The target is a stress-response A/B barrel domain-containing protein from Pseudomonadota, and the binder is a nanobody modelled against a largely helical patch of its surface.

Target sequence: MLKHIVMWKLKEHAEGADKASNAQKLKVMLDACSALVPGILKFEVALAQPGLEATYDVILYAEFASREVLDAYQEHPDHIKIKPFVGAIREARQCMDYEI

Starting nanobody, numbered sequentially along the chain: EVQLVESGGGVVQPGGSLRLSCAASGFISNVRYSYWYRQAAGIERELIAYINDRGTTNYVDSVKGRFTISRDNSENTMYLQMNSLRAEDTGLYYCARVVLLGTDADGERNYFVHWGQGTLVTVSS

Predicted structure:
Amino acid sequence: MLKHIVMWKLKEHAEGADKASNAQKLKVMLDACSALVPGILKFEVALAQPGLEATYDVILYAEFASREVLDAYQEHPDHIKIKPFVGAIREARQCMDYEI
Amino acid sequence: EVQLVESGGGVVQPGGSLRLSCAASGFISNVRYSYWYRQAAGIERELIAYINDRGTTNYVDSVKGRFTISRDNSENTMYLQMNSLRAEDTGLYYCARVVLLGTDADGERNYFVHWGQGTLVTVSS
């Protein structure tokens, strides 16, 4: 089982919208990728919430059956399609993949 | 510019077989994944199978055991053998090939996707 954690910090303004609007758009786009390939076991996207500590704006937590499933997910055309928008709105990206 | 062309579609009875081909018009290097999708009228296209650059295959449950994806590296061609066809297999079948262009300074991989135009499969009694 492979765990995939990504956090994005967003620009205050990008793509004609403010950070809050772009965070919602990103969540919608990521949620649409939640079942792109067989073997995605868990797929969770959250925005920074009032009252909880968050130094980043959007988080993806996902679980994949194998490294091959993660690669297939990342290299899926519908995932590739969103990358230009994600790159345009993000200020920073952190990622950690690990196996248990 | 490289184009993907699907062929082998047609009309077939339930229980029949078809073999689809996806041929590239020229050389494509660094292909990571090759996909078959299908799209029934009024529905979003769905992944049905893929094969990666090491020959690993995967299938969605609805076609597993009935469909086989393969490739011929010498002809830069990918195939989908479709057996035991059912009415719900009717649709427009596309291939796609995902090429790795490179890795940026943050470790992000950048890709290009070649799409075919599709070949129609009709399974009717």
């Amino acid at each position: 089982m492979l765990k995939h954690i990504v956090m994005w910090k967003l620009k205050e303004h990008a793509e004609g919208a403010d950070k809050a609007s772009n965070a919602q758009k990103l969540k919608v786009m990521l949620d649409a990728c939640s079942a792109l390939v067989p073997g995605i076991l868990k797929f969770e996207v959250a925005l920074a919430q009032p009252g909880l500590e968050a130094t980043y704006d959007v988080i993806l937590y996902a679980e994949f059956a194998s490294r091959e499933v993660l690669d297939a997910y990342q290299e899926h055309p519908d995932h590739i399609k969103i990358k230009p928008f994600v790159g345009a709105i993000r200020e920073a990206r952190q990622c950690m993949d690990y196996e248990i | 510019e490289v184009q993907l062309v699907e062929s082998g579609g047609g009309v077939v009875q339930p229980g029949g077989s078809l073999r689809l081909s996806c041929a590239a018009s020229g050389f494509i290097s660094n292909v990571r994944y090759s996909y078959w999708y299908r799209q029934a009228a009024g529905i979003e296209r769905e992944l049905i199978a893929y094969i990666n650059d090491r020959g690993t295959t995967n299938y969605v449950d609805s076609v597993k055991g009935r469909f086989t994806i393969s490739r011929d590296n010498s002809e830069n061609t990918m195939y989908l053998q479709m057996n035991s066809l059912r009415a719900e297999d009717t649709g427009l079948y596309y291939c796609a090939r995902v090429v790795l262009l490179g890795t940026d300074a943050d470790g992000e991989r950048n890709y290009f996707v070649h799409w075919g135009q599709g070949t129609l499969v009709t399974v009717s009694s």

The target's site includes acidic Glu68 and Glu75, basic Lys83 and Arg90, and nonpolar Val37, Pro38, Ala72, Pro77 and Ile80. All structures and binding outcomes here are computed, not measured. Each variant swaps binder residues in the current lead, the best design so far, and is compared with it.

## Variant 1: Tyr33Ile

The predicted binding outlook for Tyr33Ile is positive. In CDR1, tyrosine hydrogen-bonds to target Glu68 and the Ala72 backbone and lies against Asp71, Ala72 and Glu75. Isoleucine keeps only the packing against Ala72. Elsewhere, binder Tyr50 loses target Glu68, while binder Tyr35 and Asn58 find new hydrogen bonds to the target backbone, so the smaller residue may let its neighbours settle better. This becomes the current lead.

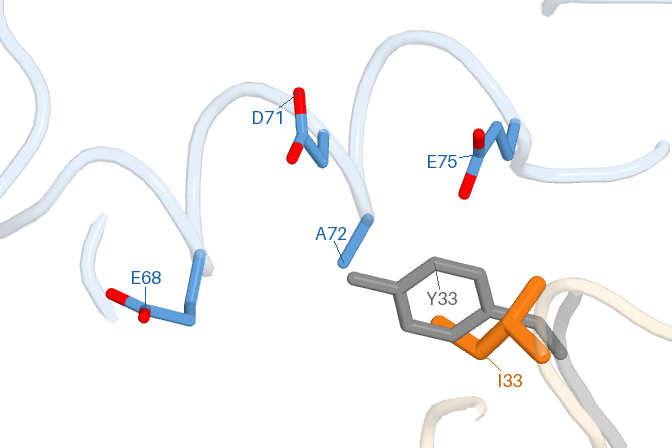
Tyr33Ile, with the old side chain gray, the new one orange, and target Glu68, Asp71, Ala72 and Glu75 blue. The close-ups each come from a single predicted structure, whose polar contacts are dashed; the discussion ignores those that don't recur across predictions.

## Variant 2: Tyr50Asn/Ala96Phe

The Tyr50Asn/Ala96Phe variant is predicted to bind less strongly than the current lead. In CDR2, asparagine gives up tyrosine's contacts with target Val37 and Ala72. Phe96 in CDR3 rests against target Pro77, but the nanobody shifts, and its Ile33 and Tyr35 lose contacts. Either the missing ring or the added bulk could be responsible.

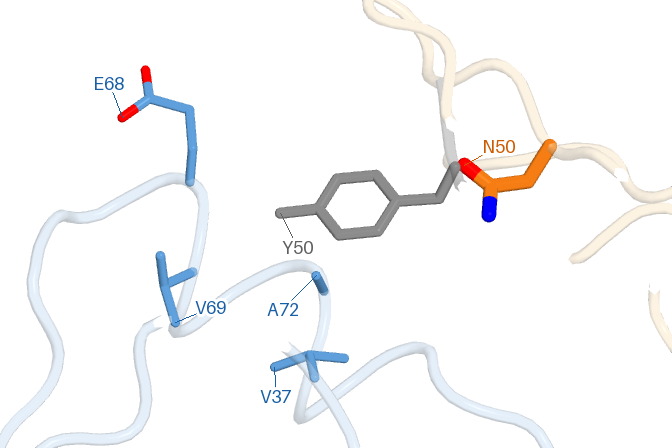
Tyr50Asn with target Val37, Glu68, Val69 and Ala72.

## Variant 3: Ala96Arg/Tyr111Arg

Consider Ala96Arg/Tyr111Arg, which is predicted to hurt binding badly. In the current lead's CDR3, Ala96 grazes target Pro77, while Tyr111 hydrogen-bonds to target Glu75 and covers Ile80. The variant cannot be placed confidently on the target, so its contacts are unknown. Two long, charged side chains may suit the nonpolar surface here poorly.

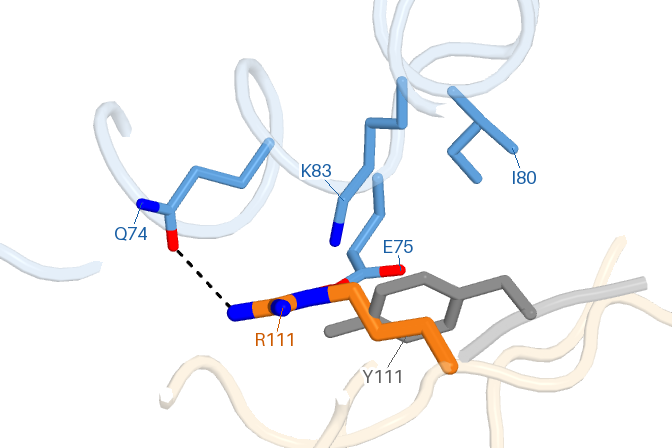
Tyr111Arg with target Gln74, Glu75, Ile80 and Lys83.

## Variant 4: Thr56Asn/Thr103Ile

Carrying Thr56Asn/Thr103Ile, the binder forms a stronger predicted interaction than the current lead. Asn56 in CDR2 lies against target Glu68, as threonine does, and neither residue at CDR3 position 103 makes lasting contact. The benefit may be indirect: binder Tyr50 recovers its hydrogen bond and packing with target Glu68, and binder Arg109 gains a salt bridge to target Glu75. Both swaps are carried forward, their separate contributions unknown.

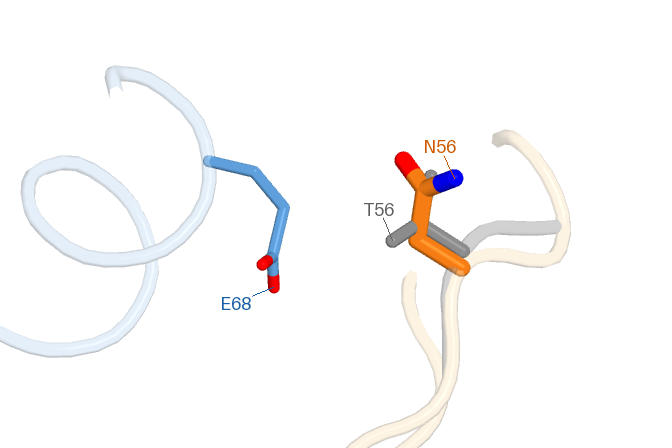
Thr56Asn beside target Glu68.

## Variant 5: Ile33Phe/Asn56Thr

For Ile33Phe/Asn56Thr, the computed binding outlook is negative. Phenylalanine spreads beyond target Ala72 onto Glu68, Asp71 and Glu75, while the restored threonine still meets Glu68. However, binder Tyr35 loses its hydrogen bond to the target's His76 backbone. The ring may disturb that neighbour, although undoing the swap at position 56 could also contribute.

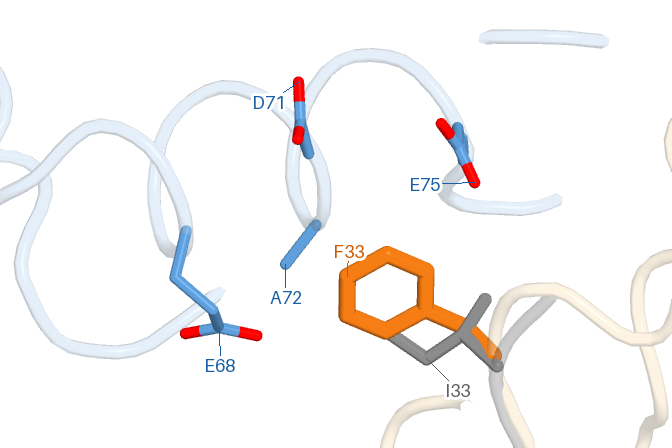
Ile33Phe with target Glu68, Asp71, Ala72 and Glu75.

## Variant 6: Ile33Phe/Asp53Tyr

The Ile33Phe/Asp53Tyr variant is expected to bind less strongly than the current lead. CDR2 position 53 has no consistent target contact with either side chain. Phe33 again covers more of the target, and binder Tyr35 again loses the target's His76 backbone, this time bonding to that of Glu75. The recurrence casts suspicion on phenylalanine, though neither variant isolates it.

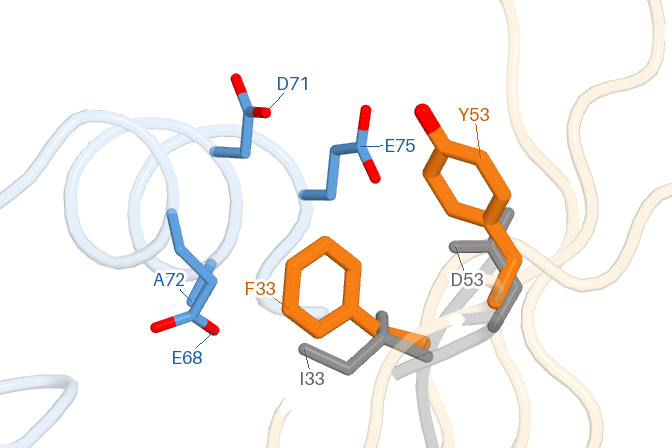
Ile33Phe/Asp53Tyr with target Glu68, Asp71, Ala72 and Glu75.

## Variant 7: Tyr50Phe

Let's talk about Tyr50Phe: it is predicted to hurt binding. Removing the hydroxyl eliminates the hydrogen bond to target Glu68, and the ring loses Val37 and Glu68 as packing partners, keeping only Ala72. Binder Asn58 also lets go of target Pro38. The hydroxyl probably helps position this part of CDR2.

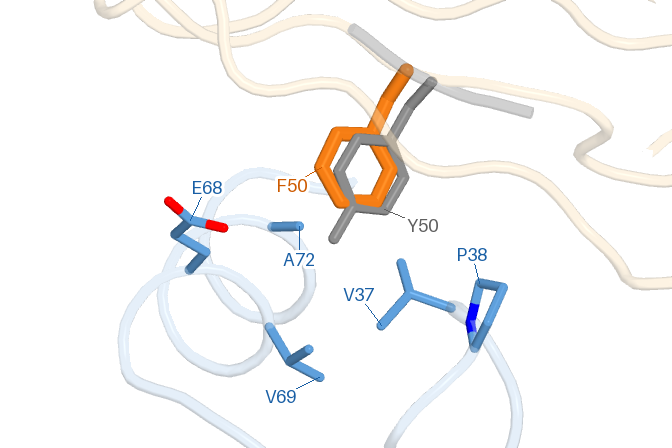
Tyr50Phe with target Val37, Pro38, Glu68, Val69 and Ala72.

## Variant 8: Val98Asn

With Val98Asn, the modelled interaction is far weaker than the current lead's. Valine in CDR3 sits against target Pro77, whereas the variant yields no reliable binding arrangement. A likely reason is that burying an amide against proline's nonpolar ring strips away water without supplying replacement hydrogen bonds.

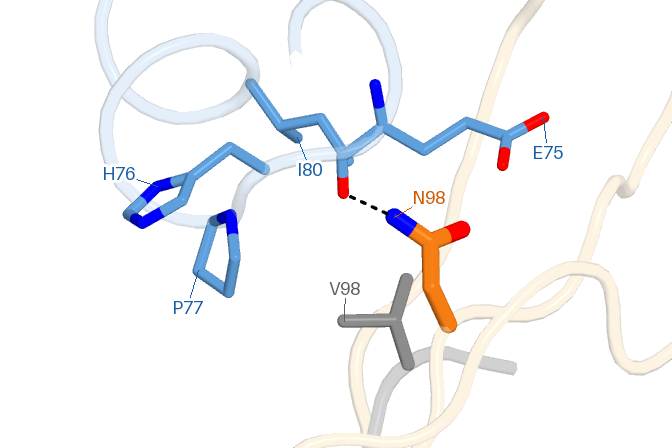
Val98Asn with target Glu75, His76, Pro77 and Ile80.

## Variant 9: Tyr59Phe

The predicted outlook for Tyr59Phe is neutral. Either ring at this CDR2 position only brushes target Pro38, which suggests that this hydroxyl matters little to the interface. Elsewhere, binder Arg32 gains a salt bridge to target Asp71 and binder Arg109 loses one to target Glu75. The swap is not kept.

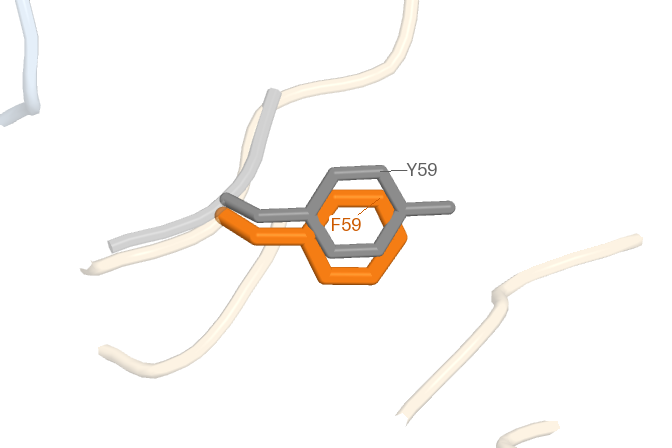
Tyr59Phe, with no target residue near enough to be drawn.

## Variant 10: Arg32His

The Arg32His variant is computed to bind less strongly than the current lead. In CDR1, histidine still touches target Glu75, but a hydrogen bond replaces arginine's salt bridge. Binder Arg109 loses its bridge to the same glutamate. Histidine is mostly uncharged at neutral pH, so it probably complements this acidic spot less well.

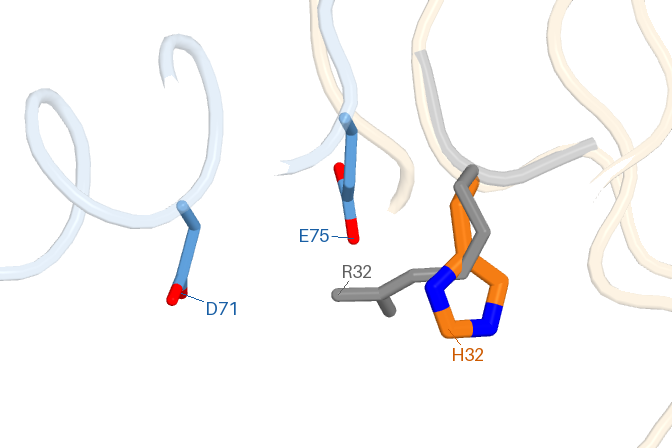
Arg32His with target Asp71 and Glu75.

## Variant 11: Arg32Ala/Glu108Asp

Take Arg32Ala/Glu108Asp, which is predicted to weaken binding. In CDR3, the shorter Asp108 preserves the salt bridges to target Lys83 and Arg90 and also touches Arg93. Ala32 meets target Glu75 without pairing with its charge, and binder Arg109 and Tyr111 lose their polar links to it. Together with Arg32His, this points to the missing arginine, without clearing Asp108.

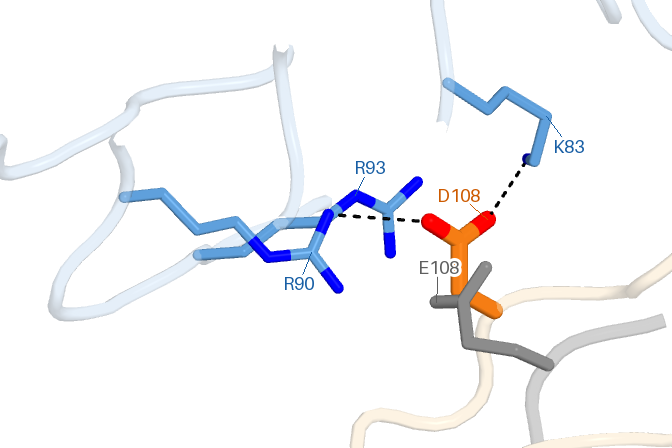
Glu108Asp with target Lys83, Arg90 and Arg93.

## Variant 12: Asn58Gly

Carrying Asn58Gly, the binder makes a weaker predicted interaction than the current lead. Asparagine in CDR2 rests on target Pro38 and hydrogen-bonds to its backbone, while glycine scarcely reaches it. Binder Tyr50 also loses target Val37 and Glu68, suggesting that these two CDR2 residues support each other.

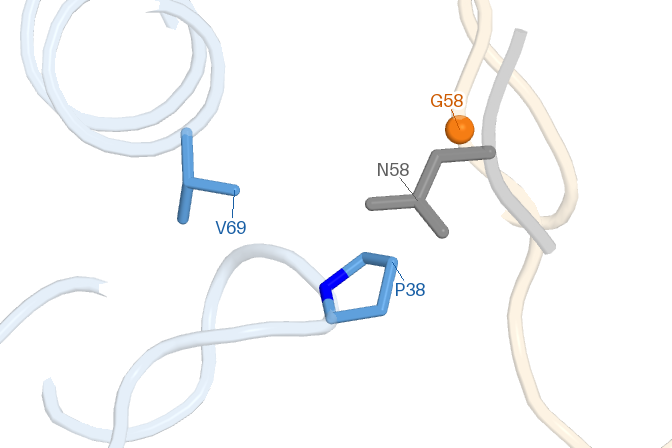
Asn58Gly with target Pro38 and Val69.

## Variant 13: Asn52Ser/Arg109Trp

The computed outlook for Asn52Ser/Arg109Trp is strongly negative. Serine in CDR2 drops a marginal contact with target Glu68. Tryptophan in CDR3 retains the backbone hydrogen bond to target Lys83 but cannot form arginine's salt bridge to Glu75. Binder Tyr50 also loses target Glu68, although binder Asn56 gains a hydrogen bond there. The losses may add up, and neither swap can be singled out.

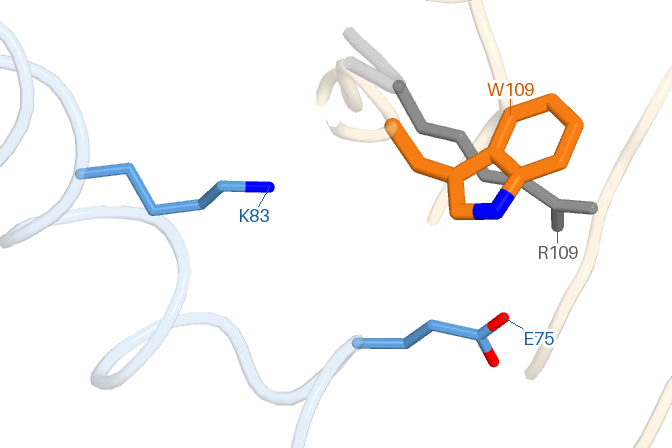
Arg109Trp with target Glu75 and Lys83.

## Variant 14: Asn58Phe

The Asn58Phe variant is predicted to bind far less strongly than the current lead. Phenylalanine still contacts target Pro38 but cannot hydrogen-bond to its backbone. Binder Ile33 leaves target Ala72, and binder Tyr35 loses its bonds to the target backbone at Ala72 and His76. The bulky ring may pry the interface apart.

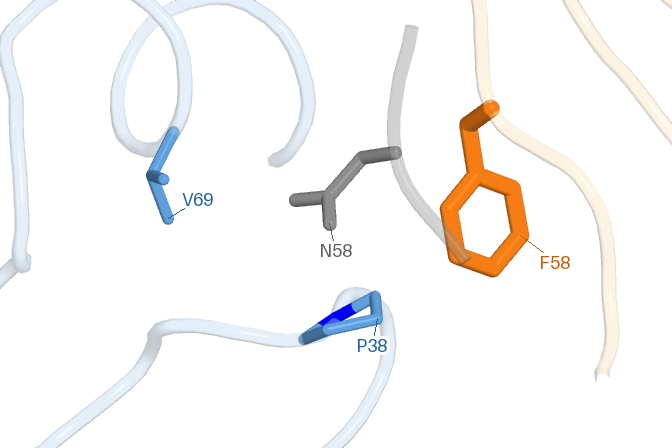
Asn58Phe with target Pro38 and Val69.

## Variant 15: Tyr50Glu

Now consider Tyr50Glu: it is expected to hurt binding. Glutamate loses tyrosine's contacts with target Val37 and Glu68 and hardly reaches Ala72. It offers less nonpolar surface and may be repelled by target Glu68. New salt bridges, including one from binder Arg54 to that glutamate, apparently cannot compensate, and binder Ile33 and Tyr35 lose contacts too.

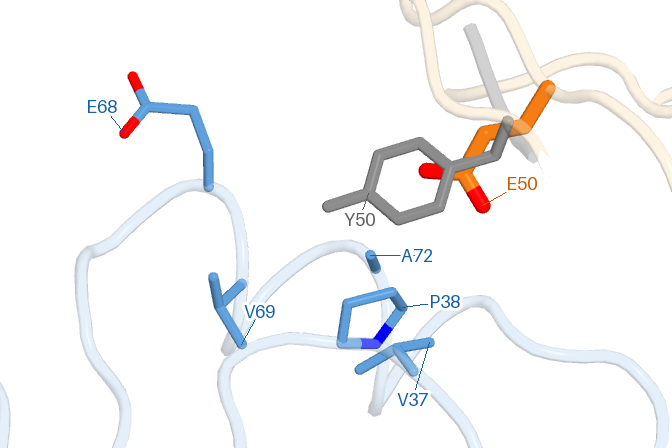
Tyr50Glu with target Val37, Pro38, Glu68, Val69 and Ala72.

## Variant 16: Val98Ile/Tyr111His

With Val98Ile/Tyr111His, the modelled interaction roughly matches the current lead's. Isoleucine keeps valine's nonpolar contact with target Pro77. Histidine, like tyrosine, hydrogen-bonds to target Glu75 and lies against Glu75 and Ile80. Both swaps seem to preserve the relevant chemistry, and the current lead stays unchanged.

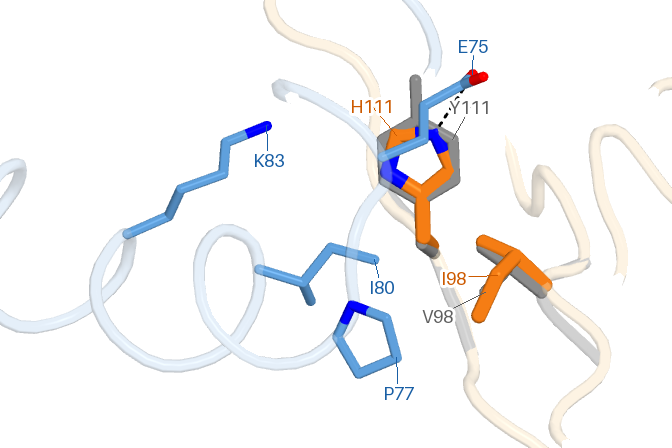
Val98Ile/Tyr111His with target Glu75, Pro77, Ile80 and Lys83.

## Variant 17: Asn56Arg/Val98Met

For Asn56Arg/Val98Met, the predicted binding outlook is strongly negative. The replaced residues contact target Glu68 and Pro77, respectively, but no trustworthy complex emerges to show what the new ones do. Methionine may fit less well than a compact, branched side chain, or arginine may crowd CDR2.

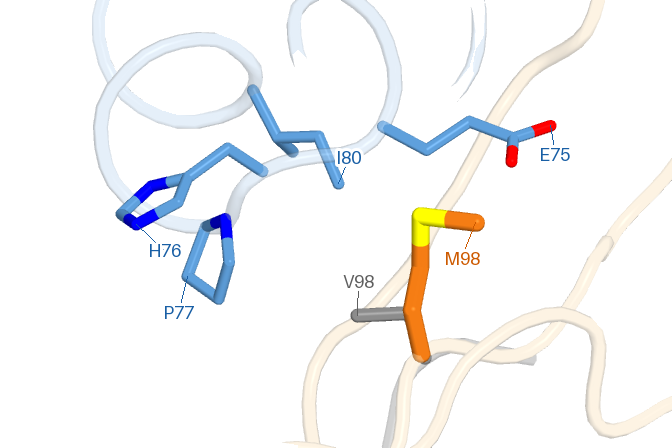
Val98Met laid onto the earlier design's pose, with target Glu75, His76, Pro77 and Ile80.

## Variant 18: Asp53Tyr/Arg109Pro

The Asp53Tyr/Arg109Pro variant is predicted to bind more strongly than the current lead. Position 53 still makes no lasting target contact. Pro109 keeps the backbone hydrogen bond to target Lys83 but forfeits the salt bridge to Glu75. Binder Tyr111 loses its hydrogen bond to that glutamate, while binder Val98 gains packing against target Ile80. These contacts do not readily explain the gain. Proline may stiffen CDR3 in a useful shape, though Tyr53 could also contribute. Both swaps are kept.

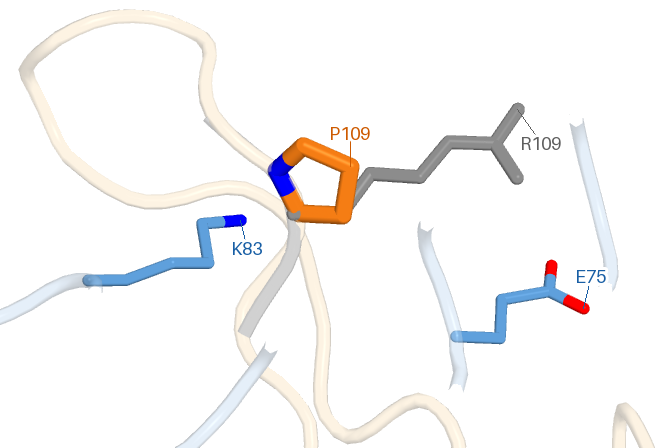
Arg109Pro with target Glu75 and Lys83.

## What the target wants

The best design carries Tyr33Ile/Asp53Tyr/Thr56Asn/Thr103Ile/Arg109Pro. Its predicted binding is far better than the starting nanobody's, with moderate confidence in the modelled interface.

Final sequence: EVQLVESGGGVVQPGGSLRLSCAASGFISNVRISYWYRQAAGIERELIAYINYRGNTNYVDSVKGRFTISRDNSENTMYLQMNSLRAEDTGLYYCARVVLLGIDADGEPNYFVHWGQGTLVTVSS

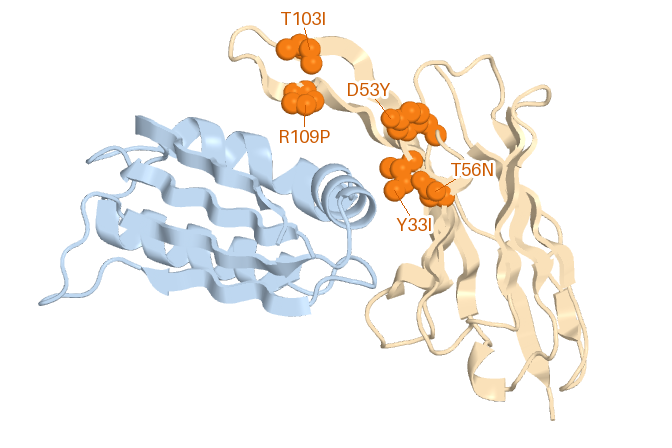
The final complex, with the target pale blue, the binder pale orange and the changed side chains as orange spheres.

Around target Val37, Pro38, Glu68 and Ala72, the predictions favor binder Tyr50, with both ring and hydroxyl, the small amide of Asn58, and isoleucine over an aromatic residue at position 33. Opposite target Glu75, they favor the positive charge of binder Arg32.

Against target Pro77 and Ile80, they favor a branched, nonpolar valine or isoleucine at binder position 98 and a polar ring, tyrosine or histidine, at 111. Near target Lys83, the best design has an acidic residue at 108 and a backbone hydrogen bond from 109, where proline is accommodated. Binder Tyr35, Tyr37, Arg45, Val113 and Trp115 also engage the target around His76, Pro77 and Asp78, but their alternatives are untested.

The predictions argue against asparagine at binder position 98, glycine or phenylalanine at 58, phenylalanine or glutamate at 50, and removing the charge at 32. Bulky residues at 96 and tryptophan at 109 are suspect only from paired swaps. Overall, they favor side chains that leave their neighbours well seated over those that simply touch more of the target.